Tuning a helical minibinder against a bacterial cupin

The target is a bacterial protein with a cupin type-2 domain, and the binder is a helical miniprotein of 79 residues.

Target sequence: MNIFENLPHIEQNSEYFHTLFQKENIEIVKILSNDLQNGEWYNQSEDEWVVLLEGEAQLEFTESARELKKGDYLFIPAYTKHRVSRTSSNALWLAVHFKPSSG

Starting binder: NPESMAAAMVRYLEAQAGGRDMLENERFADAIENFREREEAGESREELAAALRRIGNRFAREFEENGVSAREFVRAVLQ

Structure prediction before any mutation:
């Protein structure tokens, strides 16, 4: 299995999501973004660790923005409002989501 | 006033046999609320259509698990 293989062709300003692994509270997703613009805001209940494996992107927070290049990674805590405001045509992400525990 | 796209999303899903479970999914509910805010802020129909298609793609697994066609959902809302 190779994360860079079998990438679908997707339209501009679109994204593709493929779950690579899911067990218990952990989900690992491959995401392809093609010239994304004005992406949706998320305020998710999961902690997320994400790396940009190909391309370039801007990740926007409520009071800041961060430019990402190939190999950049970060941790996004639960309930941290963020969005991908734009990407290059070949942005490829690997995201790890940690679902919260039930009380 | 004509029905908003966000209202159409909810109405369509309420009519589908798995749609209520979709509406109760926290992540999906948040995506609808974000979409509603973009619509209320006056984003163009073209931008809203792109956002709707991305929602369909983002939640494709959940749509499948609940027996609702993501493609038909997007098509119905864009009418």
């Amino acid at each position: 299995m190779n994360i860079f293989e079998n990438l679908p062709h997707i339209e501009q300003n679109s994204e593709y999501f493929h779950t690579l692994f899911q067990k218990e509270n952990i989900e690992i997703v491959k995401i392809l973004s093609n010239d994304l613009q004005n992406g949706e805001w998320y305020n998710q209940s999961e902690d997320e660790w994400v790396v940009l494996l190909e391309g370039e992107a801007q990740l926007e927070f409520t009071e800041s923005a961060r430019e990402l290049k190939k190999g950049d990674y970060l941790f996004i805590p639960a309930y941290t409002k963020h969005r991908v405001s734009r990407t290059s045509s070949n942005a490829l992400w690997l995201a790890v989501h940690f679902k919260p525990s039930s009380g | 006033n004509p029905e908003s796209m966000a209202a159409a999303m909810v109405r369509y899903l309420e009519a589908q046999a798995g749609g209520r479970d979709m509406l109760e999914n926290e992540r999906f509910a948040d995506a609808i609320e974000n979409f509603r805010e973009r619509e209320e802020a006056g984003e163009s129909r073209e931008e809203l259509a792109a956002a709707l298609r991305r929602i369909g793609n983002r939640f494709a697994r959940e749509f499948e698990e609940n027996g609702v066609s993501a493609r038909e959902f997007v098509r119905a809302v864009l009418q």

The site spans strands and loops of the target, mixing acidic residues (Glu27, Glu40, Glu46) with aromatic ones (Phe17, Tyr42) and polar ones (Asn13, Asn38). The binder meets it with helices 3 and 4 and the loop between them. All structures here are models, and every verdict on binding is a prediction drawn from the modelled interface, with nothing measured. Each mutant is built on the best design so far and compared with it.

1. E26Q/R38K/R58Y is predicted to be strongly deleterious. In the starting design, the binder's Arg38 forms a salt bridge with target Glu40 and a hydrogen bond to the backbone of Asn38. Binder Arg58 rests against target Phe17 and Tyr42, while binder Glu26 only grazes the surface. Lysine keeps the charge but lacks arginine's broad, hydrogen-bonding guanidinium group, which may matter here. The mutant has no reliable pose from which to read new contacts, and it is dropped.

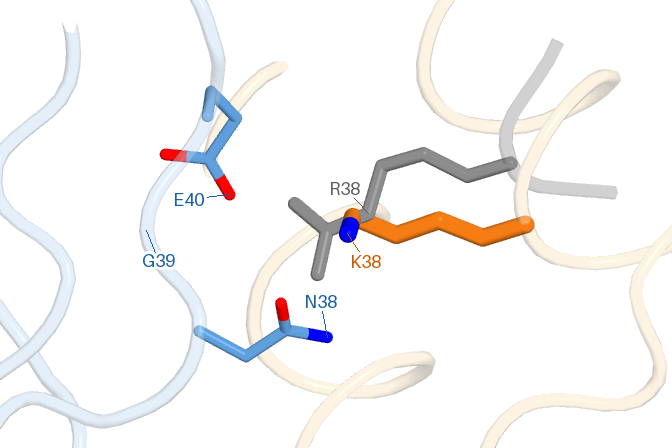
R38K laid onto the earlier design's pose near target Asn38, Gly39 and Glu40, with the old side chain gray, the new one orange and the target's residues blue. Dashes in these pictures mark polar contacts in a single prediction; the text counts only contacts that most of the models share.

2. With R27N/R54E/R58E, the modelled interaction gets much weaker. Binder Arg27 had paired with target Glu46. Binder Arg54 had bridged to Glu40, hydrogen bonded to Asn13 and packed against Ser14 and Leu36. Removing three arginines and adding two glutamates plausibly creates repulsion from this acidic surface, and the binder finds no dependable placement.

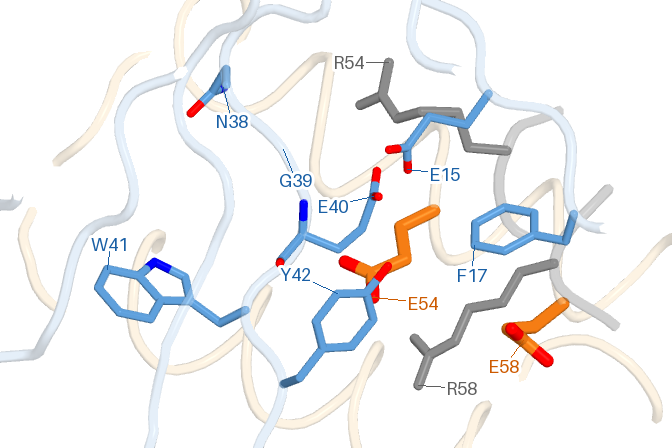
R54E and R58E on the earlier design's pose, with target Glu15, Phe17, Glu40 and Tyr42.

3. D30S/R58V ranks far worse. Binder Asp30 only brushes target Tyr42 and Asn43, so the more visible loss is Arg58, whose long side chain lies against the target's aromatic rings. Valine is hydrophobic but probably too short to replace that packing. The docking becomes uncertain, and either substitution could be responsible.

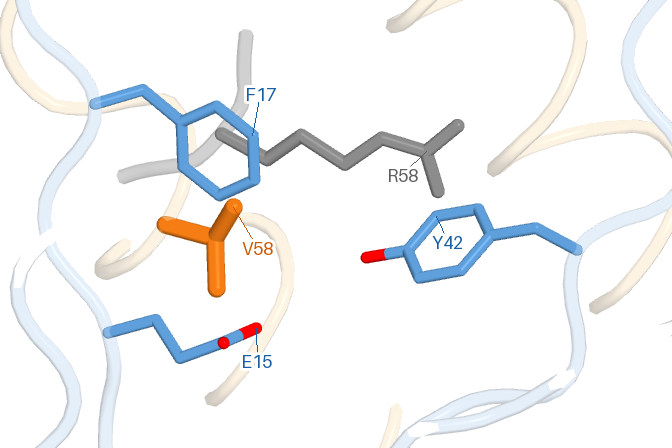
R58V beside target Glu15, Phe17 and Tyr42.

4. E26H/E43L also ranks far worse, with no convincing bound pose. Binder Glu26 sits at the fringe, near target Ser45 and Tyr79, and Glu43, in the binder's loop, hydrogen bonds to target Asn38. A leucine side chain cannot make that bond, though so modest a contact hardly explains so large a drop.

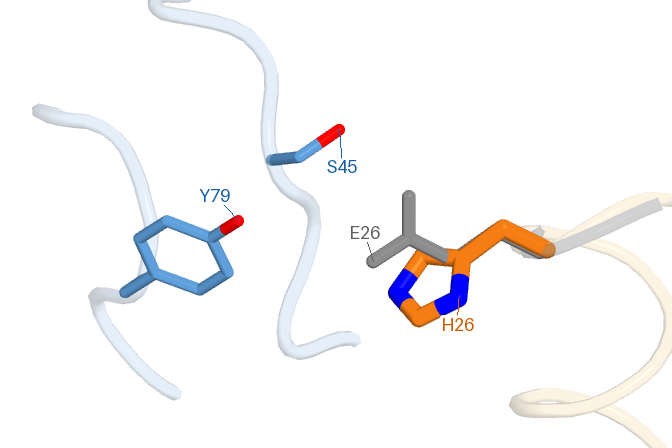
E26H placed on the earlier design's pose, next to target Ser45 and Tyr79.

5. R38H/R58M is predicted to be highly deleterious. At binder position 38, histidine is shorter than arginine and mostly uncharged, a poor partner for target Glu40. Methionine at 58 offers a flexible chain for target Phe17 and Tyr42, but no cation to sit against their rings. Both losses may contribute to the model's failure to settle on a complex.

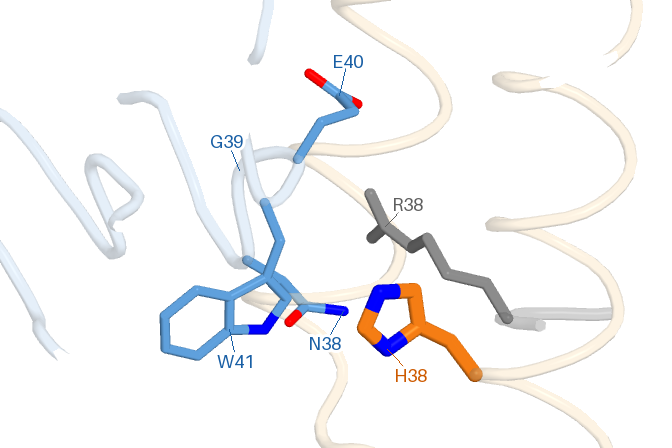
R38H overlaid on the earlier design's pose, with target Asn38, Gly39, Glu40 and Trp41.

6. R38E/E43L/A50F makes the modelled interaction much weaker. Binder position 38 now presents an acid where it used to pair with target Glu40, and the side chains at both 38 and 43 lose the groups that bonded to target Asn38. Binder Ala50, which scarcely reaches target Asn13, becomes a bulky ring. Repulsion and crowding are both plausible, but there is no trustworthy pose to check.

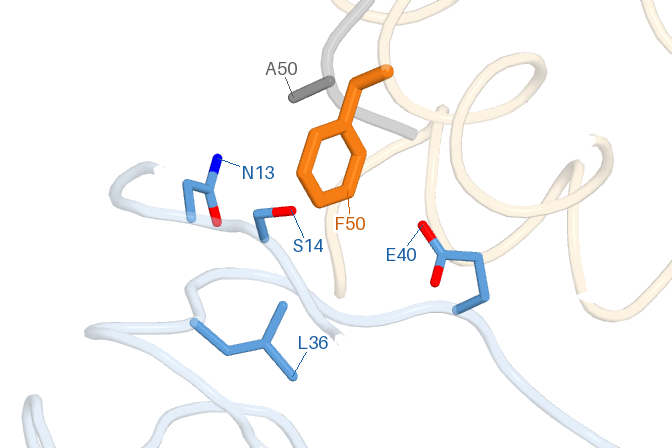
A50F on the earlier design's pose, among target Asn13, Ser14, Leu36 and Glu40.

7. R54Y/N57P ranks far below the starting design. Both positions are on binder helix 4, where Arg54 links target Asn13 and Glu40, and Asn57 hydrogen bonds to Ser14 and the backbone of Glu15. Tyrosine cannot form the salt bridge, and proline tends to distort a helix as well as removing the amide. The binder no longer docks with any certainty.

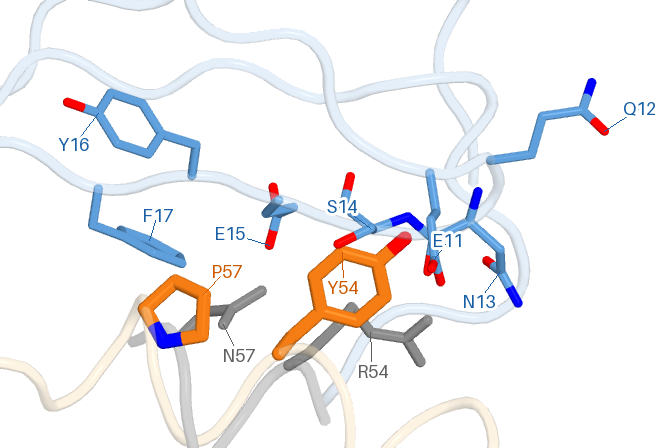
R54Y and N57P laid onto the earlier design's pose, along target residues Glu11 to Phe17.

8. For D30H/R38H/E43Q, the prediction is strongly deleterious. Glutamine at binder position 43 could in principle still bond to target Asn38, and Asp30 makes only slight contact. That leaves the loss of binder Arg38's bridge to Glu40 as a natural suspect, although the unresolved pose cannot confirm it.

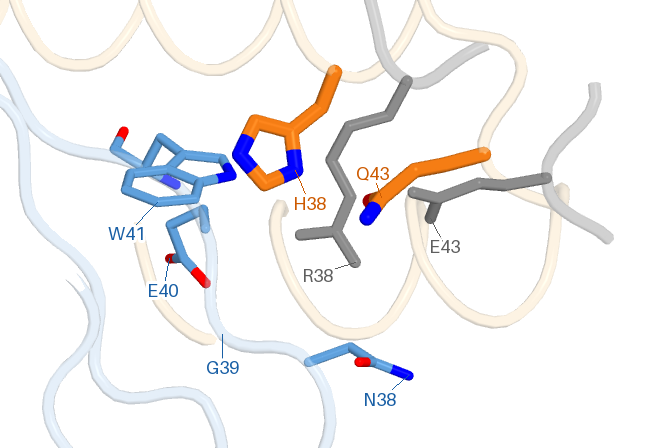
R38H and E43Q near target Asn38, Gly39, Glu40 and Trp41.

9. R38F/R61M gives a much weaker modelled interaction. Binder Arg61 had hydrogen bonded to target Thr19 and Gln22 and formed a salt bridge with Glu27. With Arg38 also gone, greasy side chains face two separate polar patches. This probably leaves the target's carboxylates without partners, and no firm pose emerges.

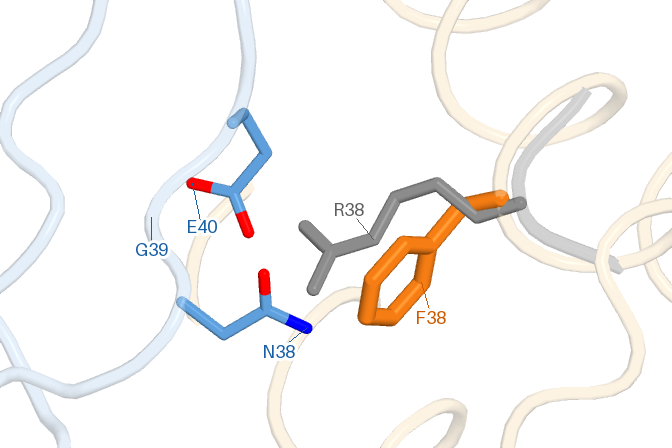
R38F superposed on the earlier design's pose, by target Asn38, Gly39 and Glu40.

10. D30T/N57Y ranks far worse, even with every arginine intact. Binder Asn57 uses a compact amide to bond to target Ser14 and the Glu15 backbone, and tyrosine may be too large for that spot. Threonine at binder position 30 is also less comfortable in many helices because of its branched side chain. The bound arrangement is too uncertain to tell these effects apart.

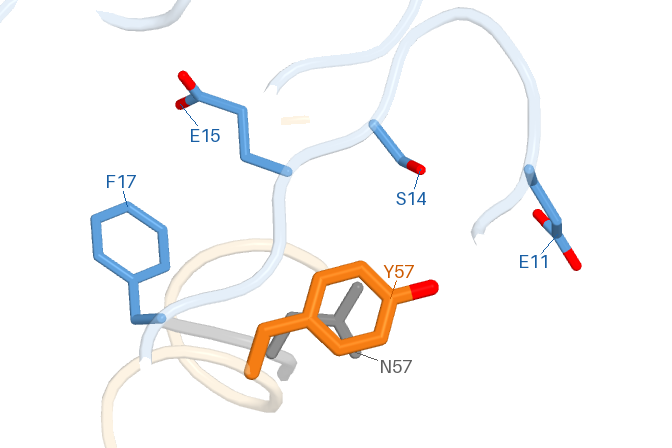
N57Y with target Glu11, Ser14, Glu15 and Phe17.

11. D30L/R38E/R58F is predicted to be very deleterious and yields no credible complex. The charge reversal at binder position 38 again confronts target Glu40. Phenylalanine at 58 might seem a good match for target Phe17 and Tyr42, but like tyrosine earlier, it does not rescue a mutant that has also lost Arg38.

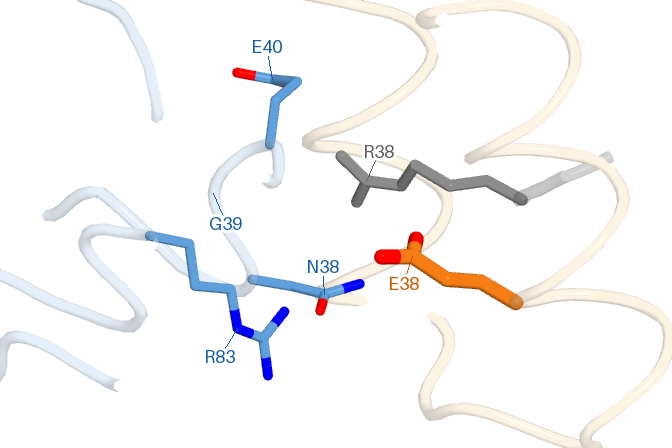
R38E on the earlier design's pose, with target Asn38, Gly39, Glu40 and Arg83.

12. With E26D/R38M, the modelled interaction weakens sharply and the pose is left in doubt. The first substitution merely shortens a peripheral acid on the binder. The second keeps much of arginine's length but removes the group that bonds to target Asn38 and Glu40. The mildness of E26D makes this the most suggestive case for Arg38, though it is still not an isolated test.

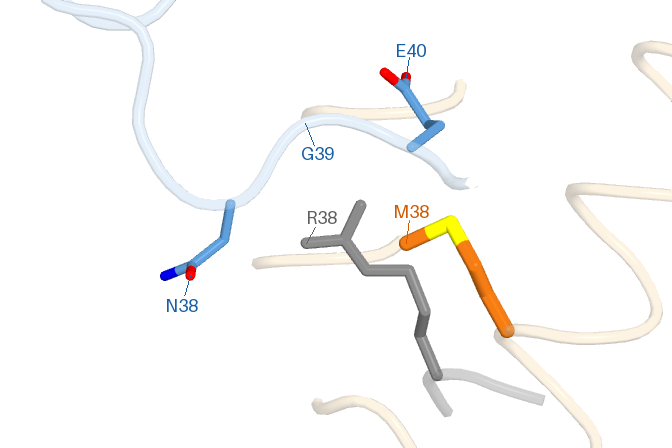
R38M beside target Asn38, Gly39 and Glu40.

13. A7S/A17P is predicted to be beneficial and becomes the best design so far. Neither position, in binder helix 1 or in a loop, holds a steady contact with the target before or after. Elsewhere, binder Asp30 gains a hydrogen bond to the backbone of target Asn43, and Arg27 packs against Glu46. Binder Asn57 gives up its bond to Ser14 and gains packing on Phe17. The effect is presumably indirect, perhaps through a stiffer loop, and cannot be assigned to either substitution alone.

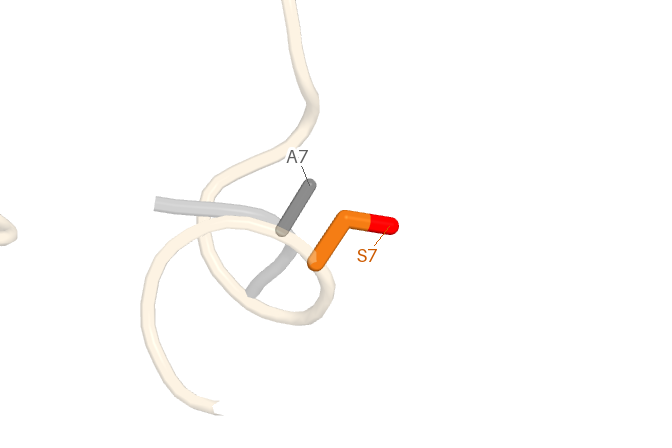
A7S, with no target residue close enough to be drawn.

14. E43S/E47K ranks far worse than the A7S/A17P design and is discarded. In that design both binder glutamates only skim target Asn38, so the contacts do little to explain why the pose becomes unreliable. The change in charge might disturb the binder's own structure, but that is conjecture.

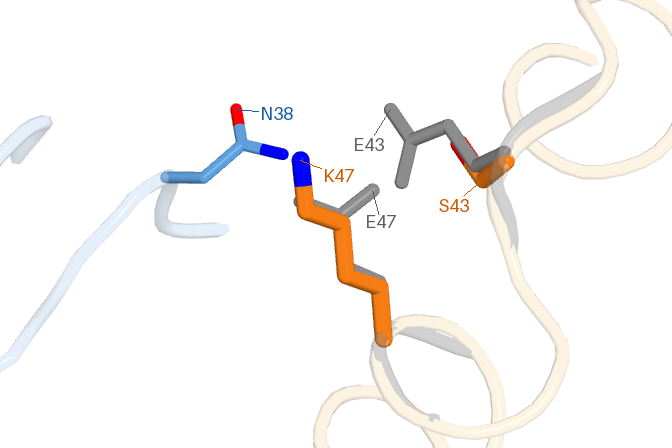
E47K and E43S laid onto the earlier design's pose, near target Asn38.

15. I32L/N34G/F59L makes the modelled interaction much stronger and is carried forward along with A7S/A17P. Binder Asn34 had packed on target Trp41 and hydrogen bonded to its backbone, whereas glycine makes no lasting contact. Positions 32 and 59 stay out of steady contact throughout. Binder Glu37 gains a salt bridge with target Lys81, and Asp30 packs on Tyr42. There are apparent costs too, as binder Arg27 loses its packing on Glu46 and comes close to the like-charged Lys99. Removing the side chain at 34 may let helix 3 settle differently, and the leucines may adjust the binder's internal packing, but the three are only tested together.

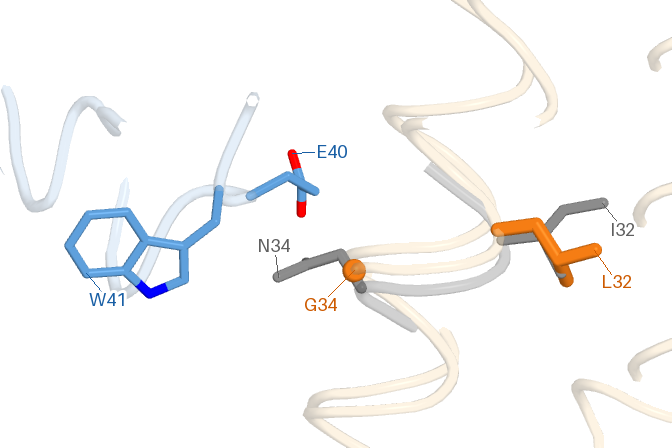
N34G and I32L, with target Glu40 and Trp41.

16. E26K/R27N/E47A is predicted to be strongly deleterious and is not kept. In the best design so far, binder Glu26 hydrogen bonds to target Ser45, Arg27 bridges to target Glu27 and Glu46, and Glu47 bonds to Asn38. Asparagine at 27 would ease any repulsion from target Lys99, but it gives up the salt bridges, and alanine at 47 cannot bond to Asn38. Those losses probably outweigh the relief, since the binder can no longer be placed reliably.

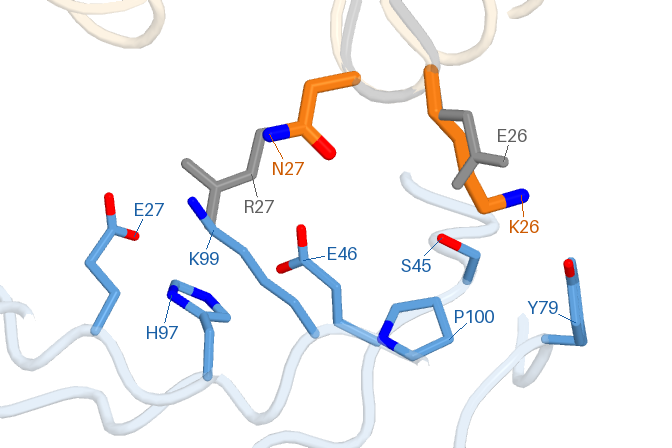
R27N and E26K on the earlier design's pose, with target Glu27, Ser45, Glu46, Tyr79 and Lys99.

The best design overall is mutant 15, which carries A7S/A17P/I32L/N34G/F59L. It ranks far better than the start, and its interface is predicted with confidence.

Final binder: NPESMASAMVRYLEAQPGGRDMLENERFADALEGFREREEAGESREELAAALRRIGNRLAREFEENGVSAREFVRAVLQ

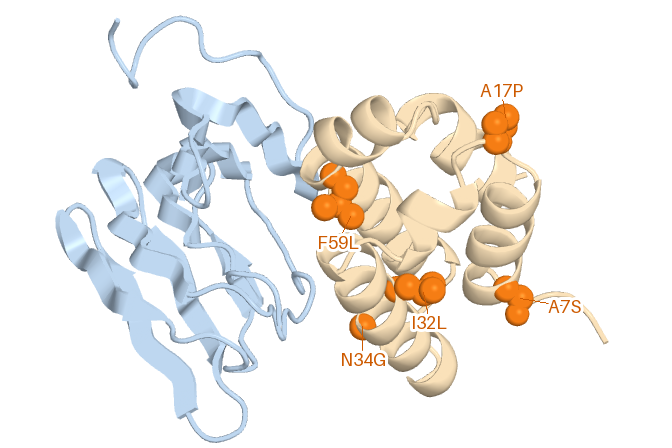
The whole final complex, with the target pale blue, the binder pale orange and the side chains that differ from the start as orange spheres.

For this target, the predictions favor a binder that offers arginines to the acidic residues: Arg38 and Arg54 to target Glu40, Arg61 to Glu27, and Arg27 to Glu27 and Glu46. Arginine probably suits these spots because it can also hydrogen bond to neighbors such as target Asn13, Thr19, Gln22 and Asn38. Binder Arg58 lies against target Phe17 and Tyr42, hydrogen bonding to the latter, while Ala51 and Ile55 pack on Glu40.

Around this center, the favored design keeps compact polar residues at binder positions 30 and 57, where Asp and Asn bond to the target's backbone. It has glutamates at 26 for target Ser45, at 37 for Lys81, and at 43 and 47 for Asn38. Some like charges stay close, with binder Arg27 and Arg61 near target Lys99 and binder Glu62 near target Glu27.

The predictions argue against replacing the interface arginines, particularly with acids or hydrophobic residues, against proline or a bulky ring at 57, and against assuming that lightly touching residues are free to change. Because every mutant combines substitutions, these lessons are inferences about individual positions. What the predictions favor is keeping the charged and polar network while adjusting the scaffold around it, even where that means giving up a contact, as with glycine at 34.